The binder covered a patch on a response regulator receiver protein from Myxococcota, where a helix bearing leucines and a valine ran beside a proline-containing loop. Together they formed a hydrophobic surface rimmed by acidic side chains, with a lysine and an arginine at one edge.

The target sequence was: MTDACDRLVMIVEDDRDVRELLAELVADEGFCTLAAANGREALDLLEQAKVDGLPCVILLDILMPIVDGWQFRAMQENDATLAGIPVVVLSAHADGPTAAQRMRAAGFVRKPVDLDTLLDVIRDHC

The starting design, a 90-residue minibinder, was: MSERERRIEELLEGLREADPDFAADYMLEIEANLQKLEEEGKIKAALSLLEKSIELMKEQKKKAKSKRAGKYYRYMIVEAELLRERLKAQ

Predicted complex (target, then binder):
């Protein structure tokens, strides 16, 4: 039996502690998680996920070094296989809803995340 | 003490008494008001109140009854510590 999971949530977050804690909180609720520290890593993992199984939703912190969330989103949208994966923006900034709209995100959750709100959003796409 | 600072103190008392399930609601509003203090140029006040928030959550984490609640407070503490670093960079 493969370890494939049909409820895979990708988390893209540059802070190691936040990335690990969010992944643990989401995993405790029965989801599989795929975590990336930046947009380049996320794109590399998504390329492999074309073979292994794509995430049902991407939780994206848009303020990251190297390949920021804007660059990640643009590259995702230009890939026919990846473009359909919903992206939910996580942001501590007051302009987060506006940024999510401009990014054409499927949703937005303000940080620190309310876990029930986050899980409702994940369940809407998974 | 300004009205905004007084509001944050009220939210801290709510956070102290909150069930873990509602702690994020208080922290969301606290952080929104801290960002307003930042916009008003009151960085020292924002940092002082943020430190109170972090210490309070650490106290609540020690009292957490479940692993889930403990992880959740840990998550919120880390997010508050990141905000602290951003405010210090002002």
């Amino acid at each position: 039996m493969t370890d494939a999971c049909d409820r895979l949530v990708m988390i893209v977050e540059d802070d190691r502690d936040v990335r690990e804690l969010l992944a643990e909180l989401v995993a405790d609720e029965g989801f599989c998680t795929l975590a990336a520290a930046n947009g380049r890593e996320a794109l590399d993992l998504l390329e492999q996920a074309k073979v292994d199984g794509l995430p049902c939703v991407i939780l994206l912190d848009i303020l990251m070094p190297i390949v920021d969330g804007w660059q990640f989103r643009a590259m995702q949208e230009n890939d026919a296989t990846l473009a359909g994966i919903p992206v939910v923006v996580l942001s501590a900034h007051a302009d987060g809803p506006t940024a999510a709209q401009r990014m054409r995100a499927a949703g937005f959750v303000r940080k620190p995340v309310d876990l029930d709100t986050l899980l409702d959003v994940i369940r809407d796409h998974c | 003490m300004s009205e905004r600072e007084r509001r944050i103190e009220e939210l801290l008392e709510g956070l102290r008494e909150a069930d873990p399930d509602f702690a994020a609601d208080y922290m969301l509003e606290i952080e929104a008001n801290l960002q307003k203090l930042e916009e008003e140029g009151k960085i020292k006040a924002a940092l002082s109140l943020l430190e109170k928030s972090i210490e309070l959550m650490k106290e609540q984490k020690k009292k957490a009854k479940s692993k889930r609640a403990g992880k959740y407070y840990r998550y919120m503490i880390v997010e508050a510590e990141l905000l602290r670093e951003r405010l210090k960079a002002q």

The binder's fourth helix lay across both the target's helix and its loop, while its second helix met the loop side. All structures and binding effects described here were computed, so however plausible they seem, they are predictions and not measurements.

The first mutant, Tyr75Arg in the binder's fourth helix, was predicted to weaken binding greatly. The tyrosine had rested against target Leu21, Leu22, Leu25, Pro112 and Val113 and hydrogen-bonded to the Val113 backbone. With arginine no reliable pose emerged, probably because a charge was costly to bury among such nonpolar residues.

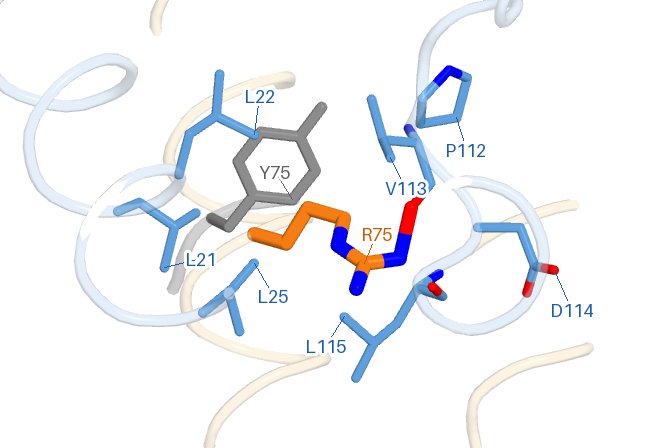
Tyr75Arg is shown with the old side chain in gray, the new one in orange, and target residues including Leu21, Leu25 and Val113 in blue. Here and below, any dashes link polar atoms that lie close in one sampled model; the discussion ignores those that don't recur across predictions.

Tyr75Leu, also made from the starting design, lowered predicted affinity. Leucine reached target Val18, Leu21 and Leu22 but gave up Leu25 and the loop, including the backbone hydrogen bond. Binder Arg68 and Lys71 gained some packing, while binder Glu79 lost target Pro112. Hydrophobicity alone was apparently not enough.

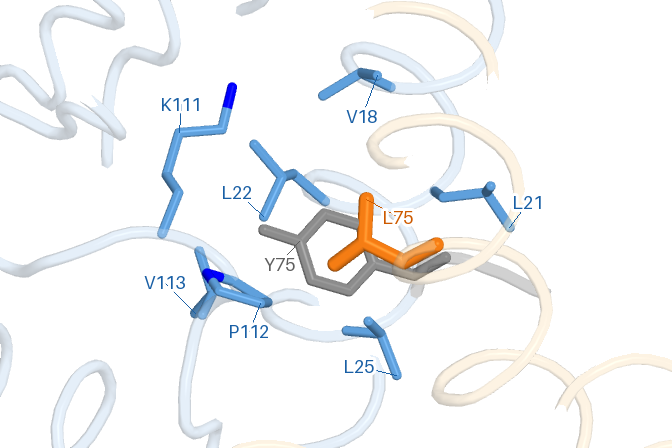
Tyr75Leu is shown with target Val18, Leu21, Leu22 and Pro112.

With Tyr75Met, predicted binding was far weaker than at the start, and the binder could not be placed with confidence. Methionine is nonpolar and fairly long, but it lacks the rigid ring and the hydroxyl that presumably let tyrosine tie the target's helix to its loop.

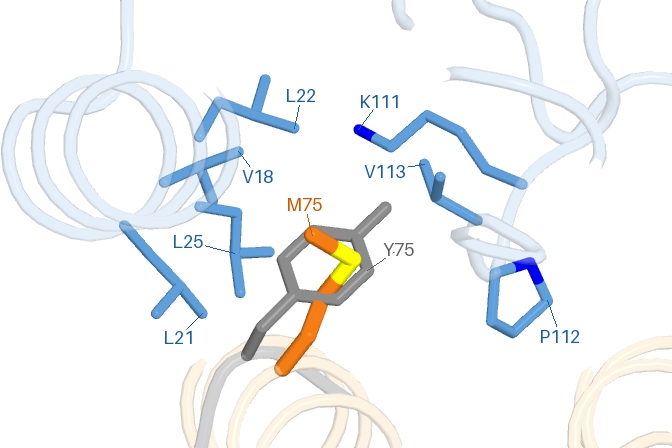
Tyr75Met appears among target Leu21, Leu22, Leu25, Pro112 and Val113.

Leu82Tyr, farther along the fourth helix, was far inferior to the starting design by the score. The leucine had leaned on Asp15 in a target loop, whereas the mutant had no dependable bound arrangement. There may have been too little room for an aromatic ring at this edge.

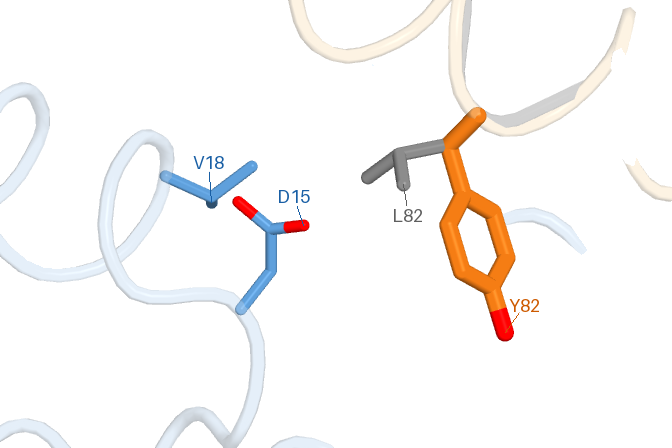
Leu82Tyr is laid onto the earlier design's pose beside target Asp15 and Val18.

Val78Ala, one helical turn from binder Tyr75, was predicted to strengthen binding. Valine had pressed against target Asp17, while alanine only grazed Asp17, Val18 and Leu21, and binder Tyr75 gained contact with target Val18. Removing a branched side chain may have let the helix settle more comfortably, and alanine also favors helical structure. This became the best design so far.

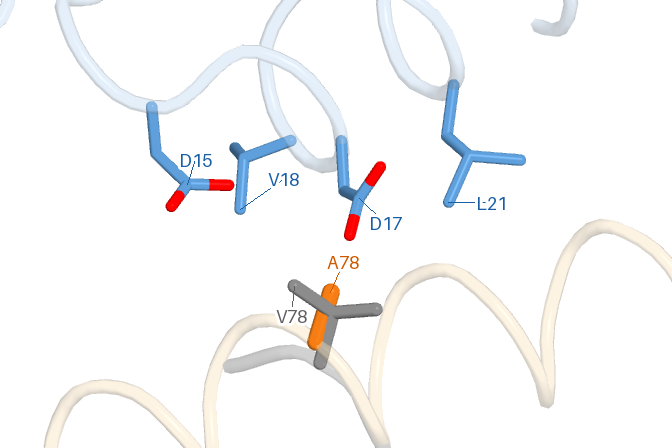
Val78Ala is shown with target Asp15, Asp17, Val18 and Leu21.

On that background, predicted affinity was lower with Arg68Lys, near the start of the fourth helix. Both side chains formed a salt bridge with target Glu29, so the contacts did not explain the difference. Arginine's broader charged group may have offered better pairing geometry, and it stayed in the design.

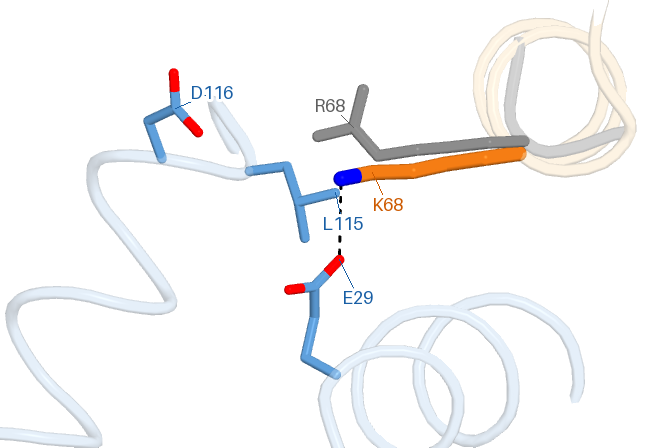
Arg68Lys appears with target Glu29, Leu115 and Asp116.

The swap Arg74Phe, in the same helix, made predicted binding much weaker. Arginine had lain against target Leu21, seemingly a reasonable partner for phenylalanine, yet the mutant yielded no convincing complex. Perhaps the rigid ring could not fit where a flexible chain could bend toward solvent.

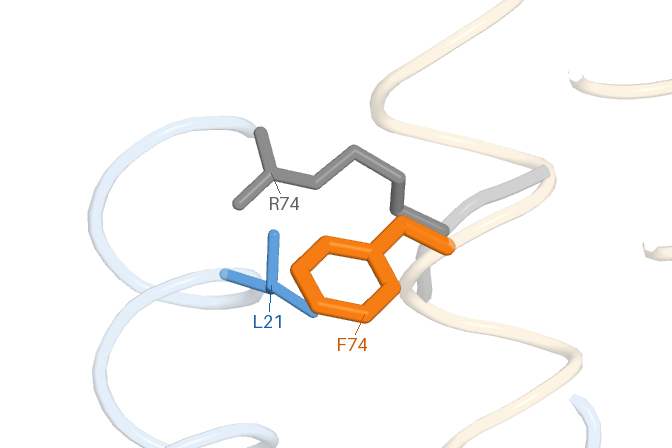
Arg74Phe is shown beside target Leu21.

Glu79Leu was predicted to weaken binding sharply. This fourth-helix glutamate had touched target Val18, Lys111 and Pro112 and formed a salt bridge with the lysine. Leucine kept Val18 and Pro112 but lost Lys111, and the second helix's contacts rearranged around target Arg110 and Asp114. The missing charge pair was the likeliest cause.

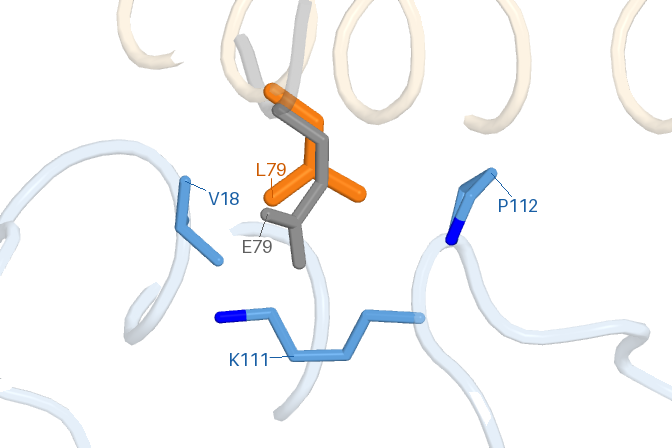
Glu79Leu is shown with target Val18, Lys111 and Pro112.

The Tyr75Lys mutant had far lower predicted affinity than the best design so far. Tyrosine had been contacting target Val18, Leu22, Leu25 and the loop, and no trustworthy pose remained without it. Like arginine, lysine probably brought a charge to a surface that could not compensate for it.

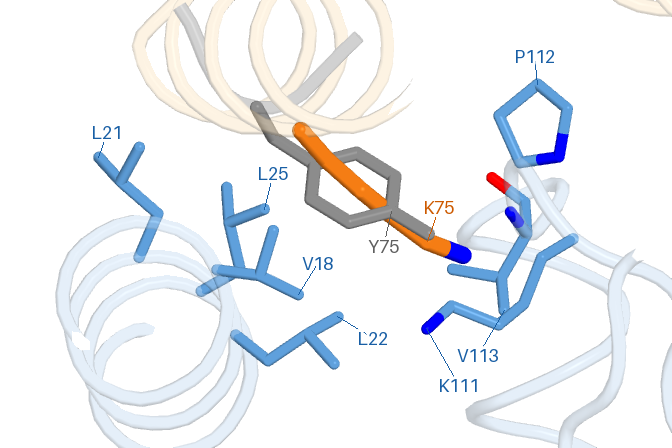
Tyr75Lys is laid onto the earlier design's pose among target Val18, Leu22, Leu25 and Val113.

Leu82Val gave stronger predicted binding. Valine kept the contact with target Asp15, and binder Ala78 now sat against target Asp17 and Val18, although binder Ala24 lost target Asp114. Taken with the tyrosine result at this position, that suggested less bulk let this end of the helix lie closer. The swap joined Val78Ala in the best design so far.

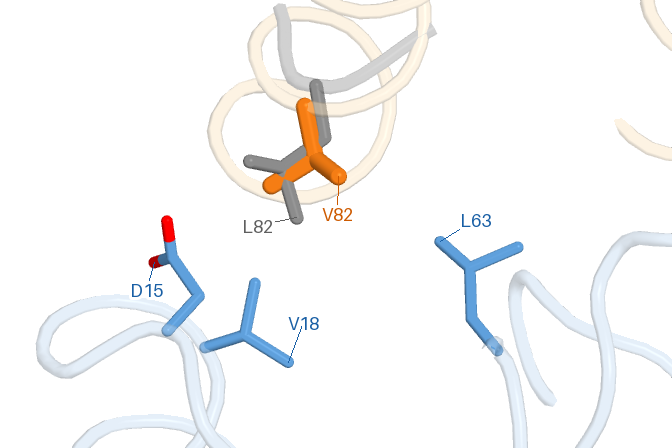
Leu82Val appears with target Asp15, Val18 and Leu63.

In the binder's second helix, Glu31Lys was inferior by the score and was not kept. Glutamate had rested on target Pro112, whereas lysine only brushed Ala92, Lys111 and Pro112. Looser packing and a positive charge near target Lys111 could both have contributed.

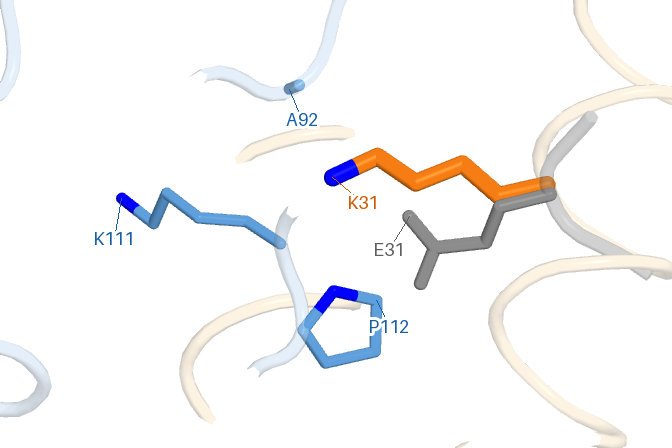
Glu31Lys is shown with target Ala92, Lys111 and Pro112.

Predicted binding was far weaker with Tyr75Ile. The tyrosine's contacts with target Leu22, Leu25, Pro112 and Val113 gave way to an uncertain placement of the binder. Isoleucine was presumably too short to span helix and loop, and its side chain could not make the hydrogen bond.

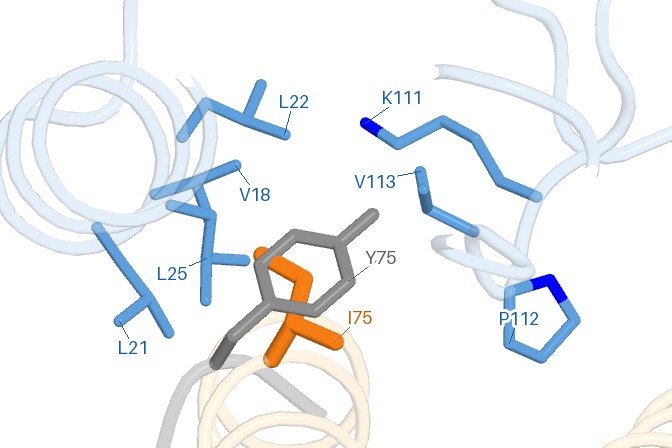
Tyr75Ile appears among target Leu22, Leu25, Pro112 and Val113.

Arg68Met lowered predicted affinity greatly. The salt bridge to target Glu29 disappeared, methionine found no lasting partner, and the binder shifted on the target. Binder Lys71 also lost a salt bridge to target Glu24, and binder Leu28 and Ala78 came away from target Arg110 and Asp17, respectively. Since lysine had kept the Glu29 bridge at a smaller cost, a positive charge here seemed to help hold the helix in place.

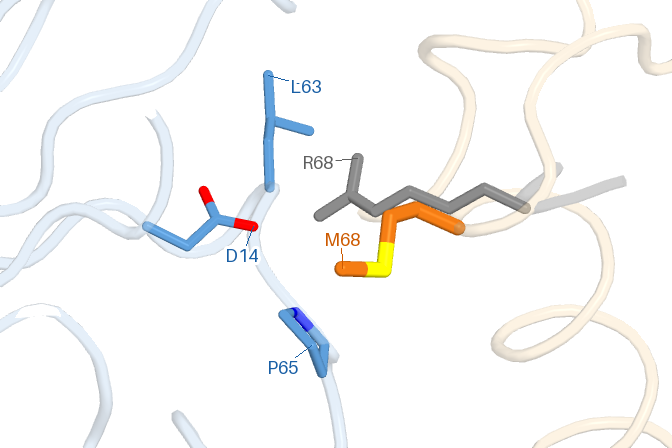
Arg68Met is shown with the old binder laid onto the new pose, along with target Asp14, Leu63 and Pro65.

Gln35Lys, in the second helix, was predicted to weaken binding. In the best design so far, this glutamine hydrogen-bonded to target Arg110 and to the backbone of target Ala92. Lysine kept only the backbone bond, and binder Glu31 lost target Pro112. Unlike an amide, a charged lysine cannot accept a hydrogen bond from arginine, which may explain the result.

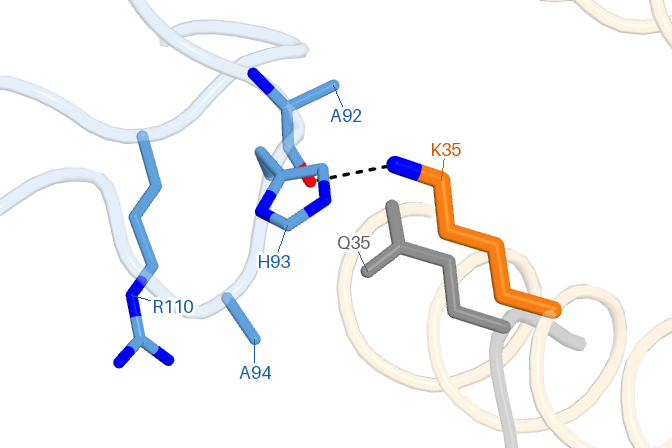
Gln35Lys is shown with target Ala92, His93, Ala94 and Arg110.

Arg74Ala left predicted binding essentially unchanged, and the arginine was retained. Alanine still contacted target Leu21, so the long charged side chain appeared to add little. That also suggested the earlier phenylalanine had suffered from its shape more than from the loss of charge.

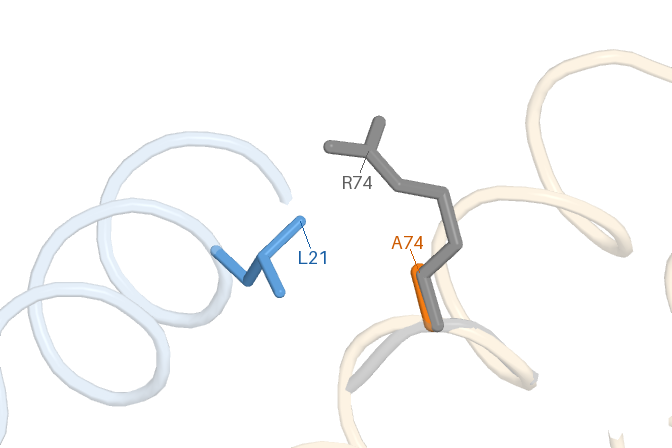
Arg74Ala is shown beside target Leu21.

The Glu31Gln mutant was superior by the score and was carried forward. Glutamine stayed on target Pro112 while its surroundings adjusted. Binder Met76 gained Pro112, binder Leu28 moved from target Arg110 to Asp114, and binder Gln35 switched its backbone partner from target Ala92 to Lys111. Binder Asp25 also no longer sat close to the like charge of target Asp114. A neutral side chain of glutamate's shape may have seated the second helix better than either charge did.

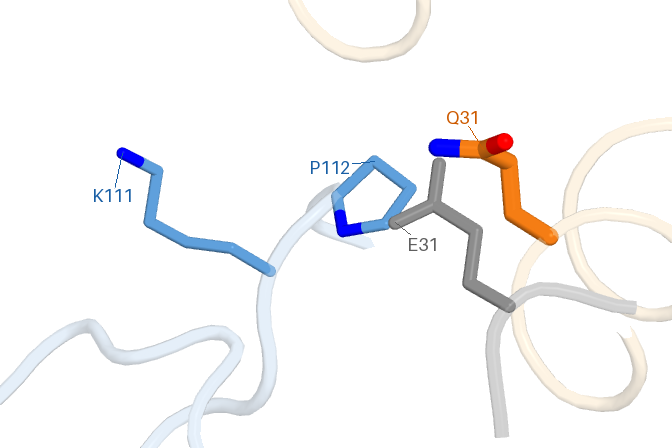
Glu31Gln appears with target Lys111 and Pro112.

The best design overall combined Val78Ala, Leu82Val and Glu31Gln. Its predicted binding was far stronger than that of the starting design, and its interface was modelled with confidence.

Its sequence was: MSERERRIEELLEGLREADPDFAADYMLEIQANLQKLEEEGKIKAALSLLEKSIELMKEQKKKAKSKRAGKYYRYMIAEAEVLRERLKAQ

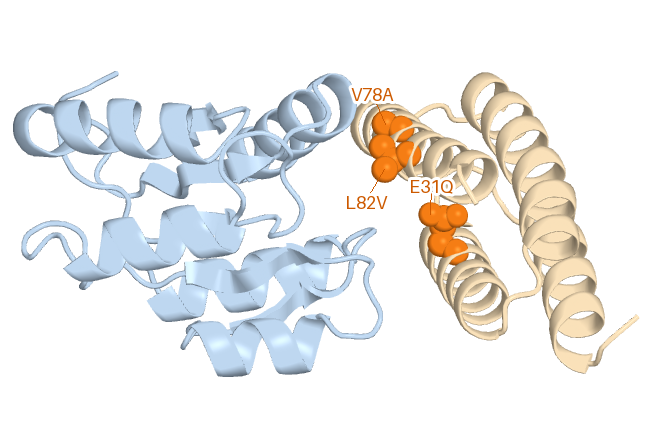
The whole final complex is shown with the target in pale blue, the binder in pale orange, and the side chains that differ from the start as orange spheres.

The predictions favored a binder built around a tyrosine at position 75, spanning the target's leucine patch and Pro112 while hydrogen-bonding to the backbone of target Val113. None of the aliphatic or positively charged replacements matched it. Around that center they favored complementary charges, with binder Glu79 paired to target Lys111 and binder Arg68, in preference to lysine, paired to target Glu29. Binder Lys71 bridged to target Asp28 and binder Tyr72 bonded to the target's Val113 backbone, although neither was tested by a swap.

Toward target Asp15, Asp17 and Val18, the preference was for smaller side chains, alanine at binder position 78 and valine at 82. Facing the target's Lys111 and Pro112, it was for neutral glutamines at binder positions 31 and 35, while position 74 accepted arginine or alanine about equally. The predictions argued against aromatic rings at binder positions 74 and 82, lysines at 31 and 35, and nonpolar replacements for the salt-bridging residues at 68 and 79.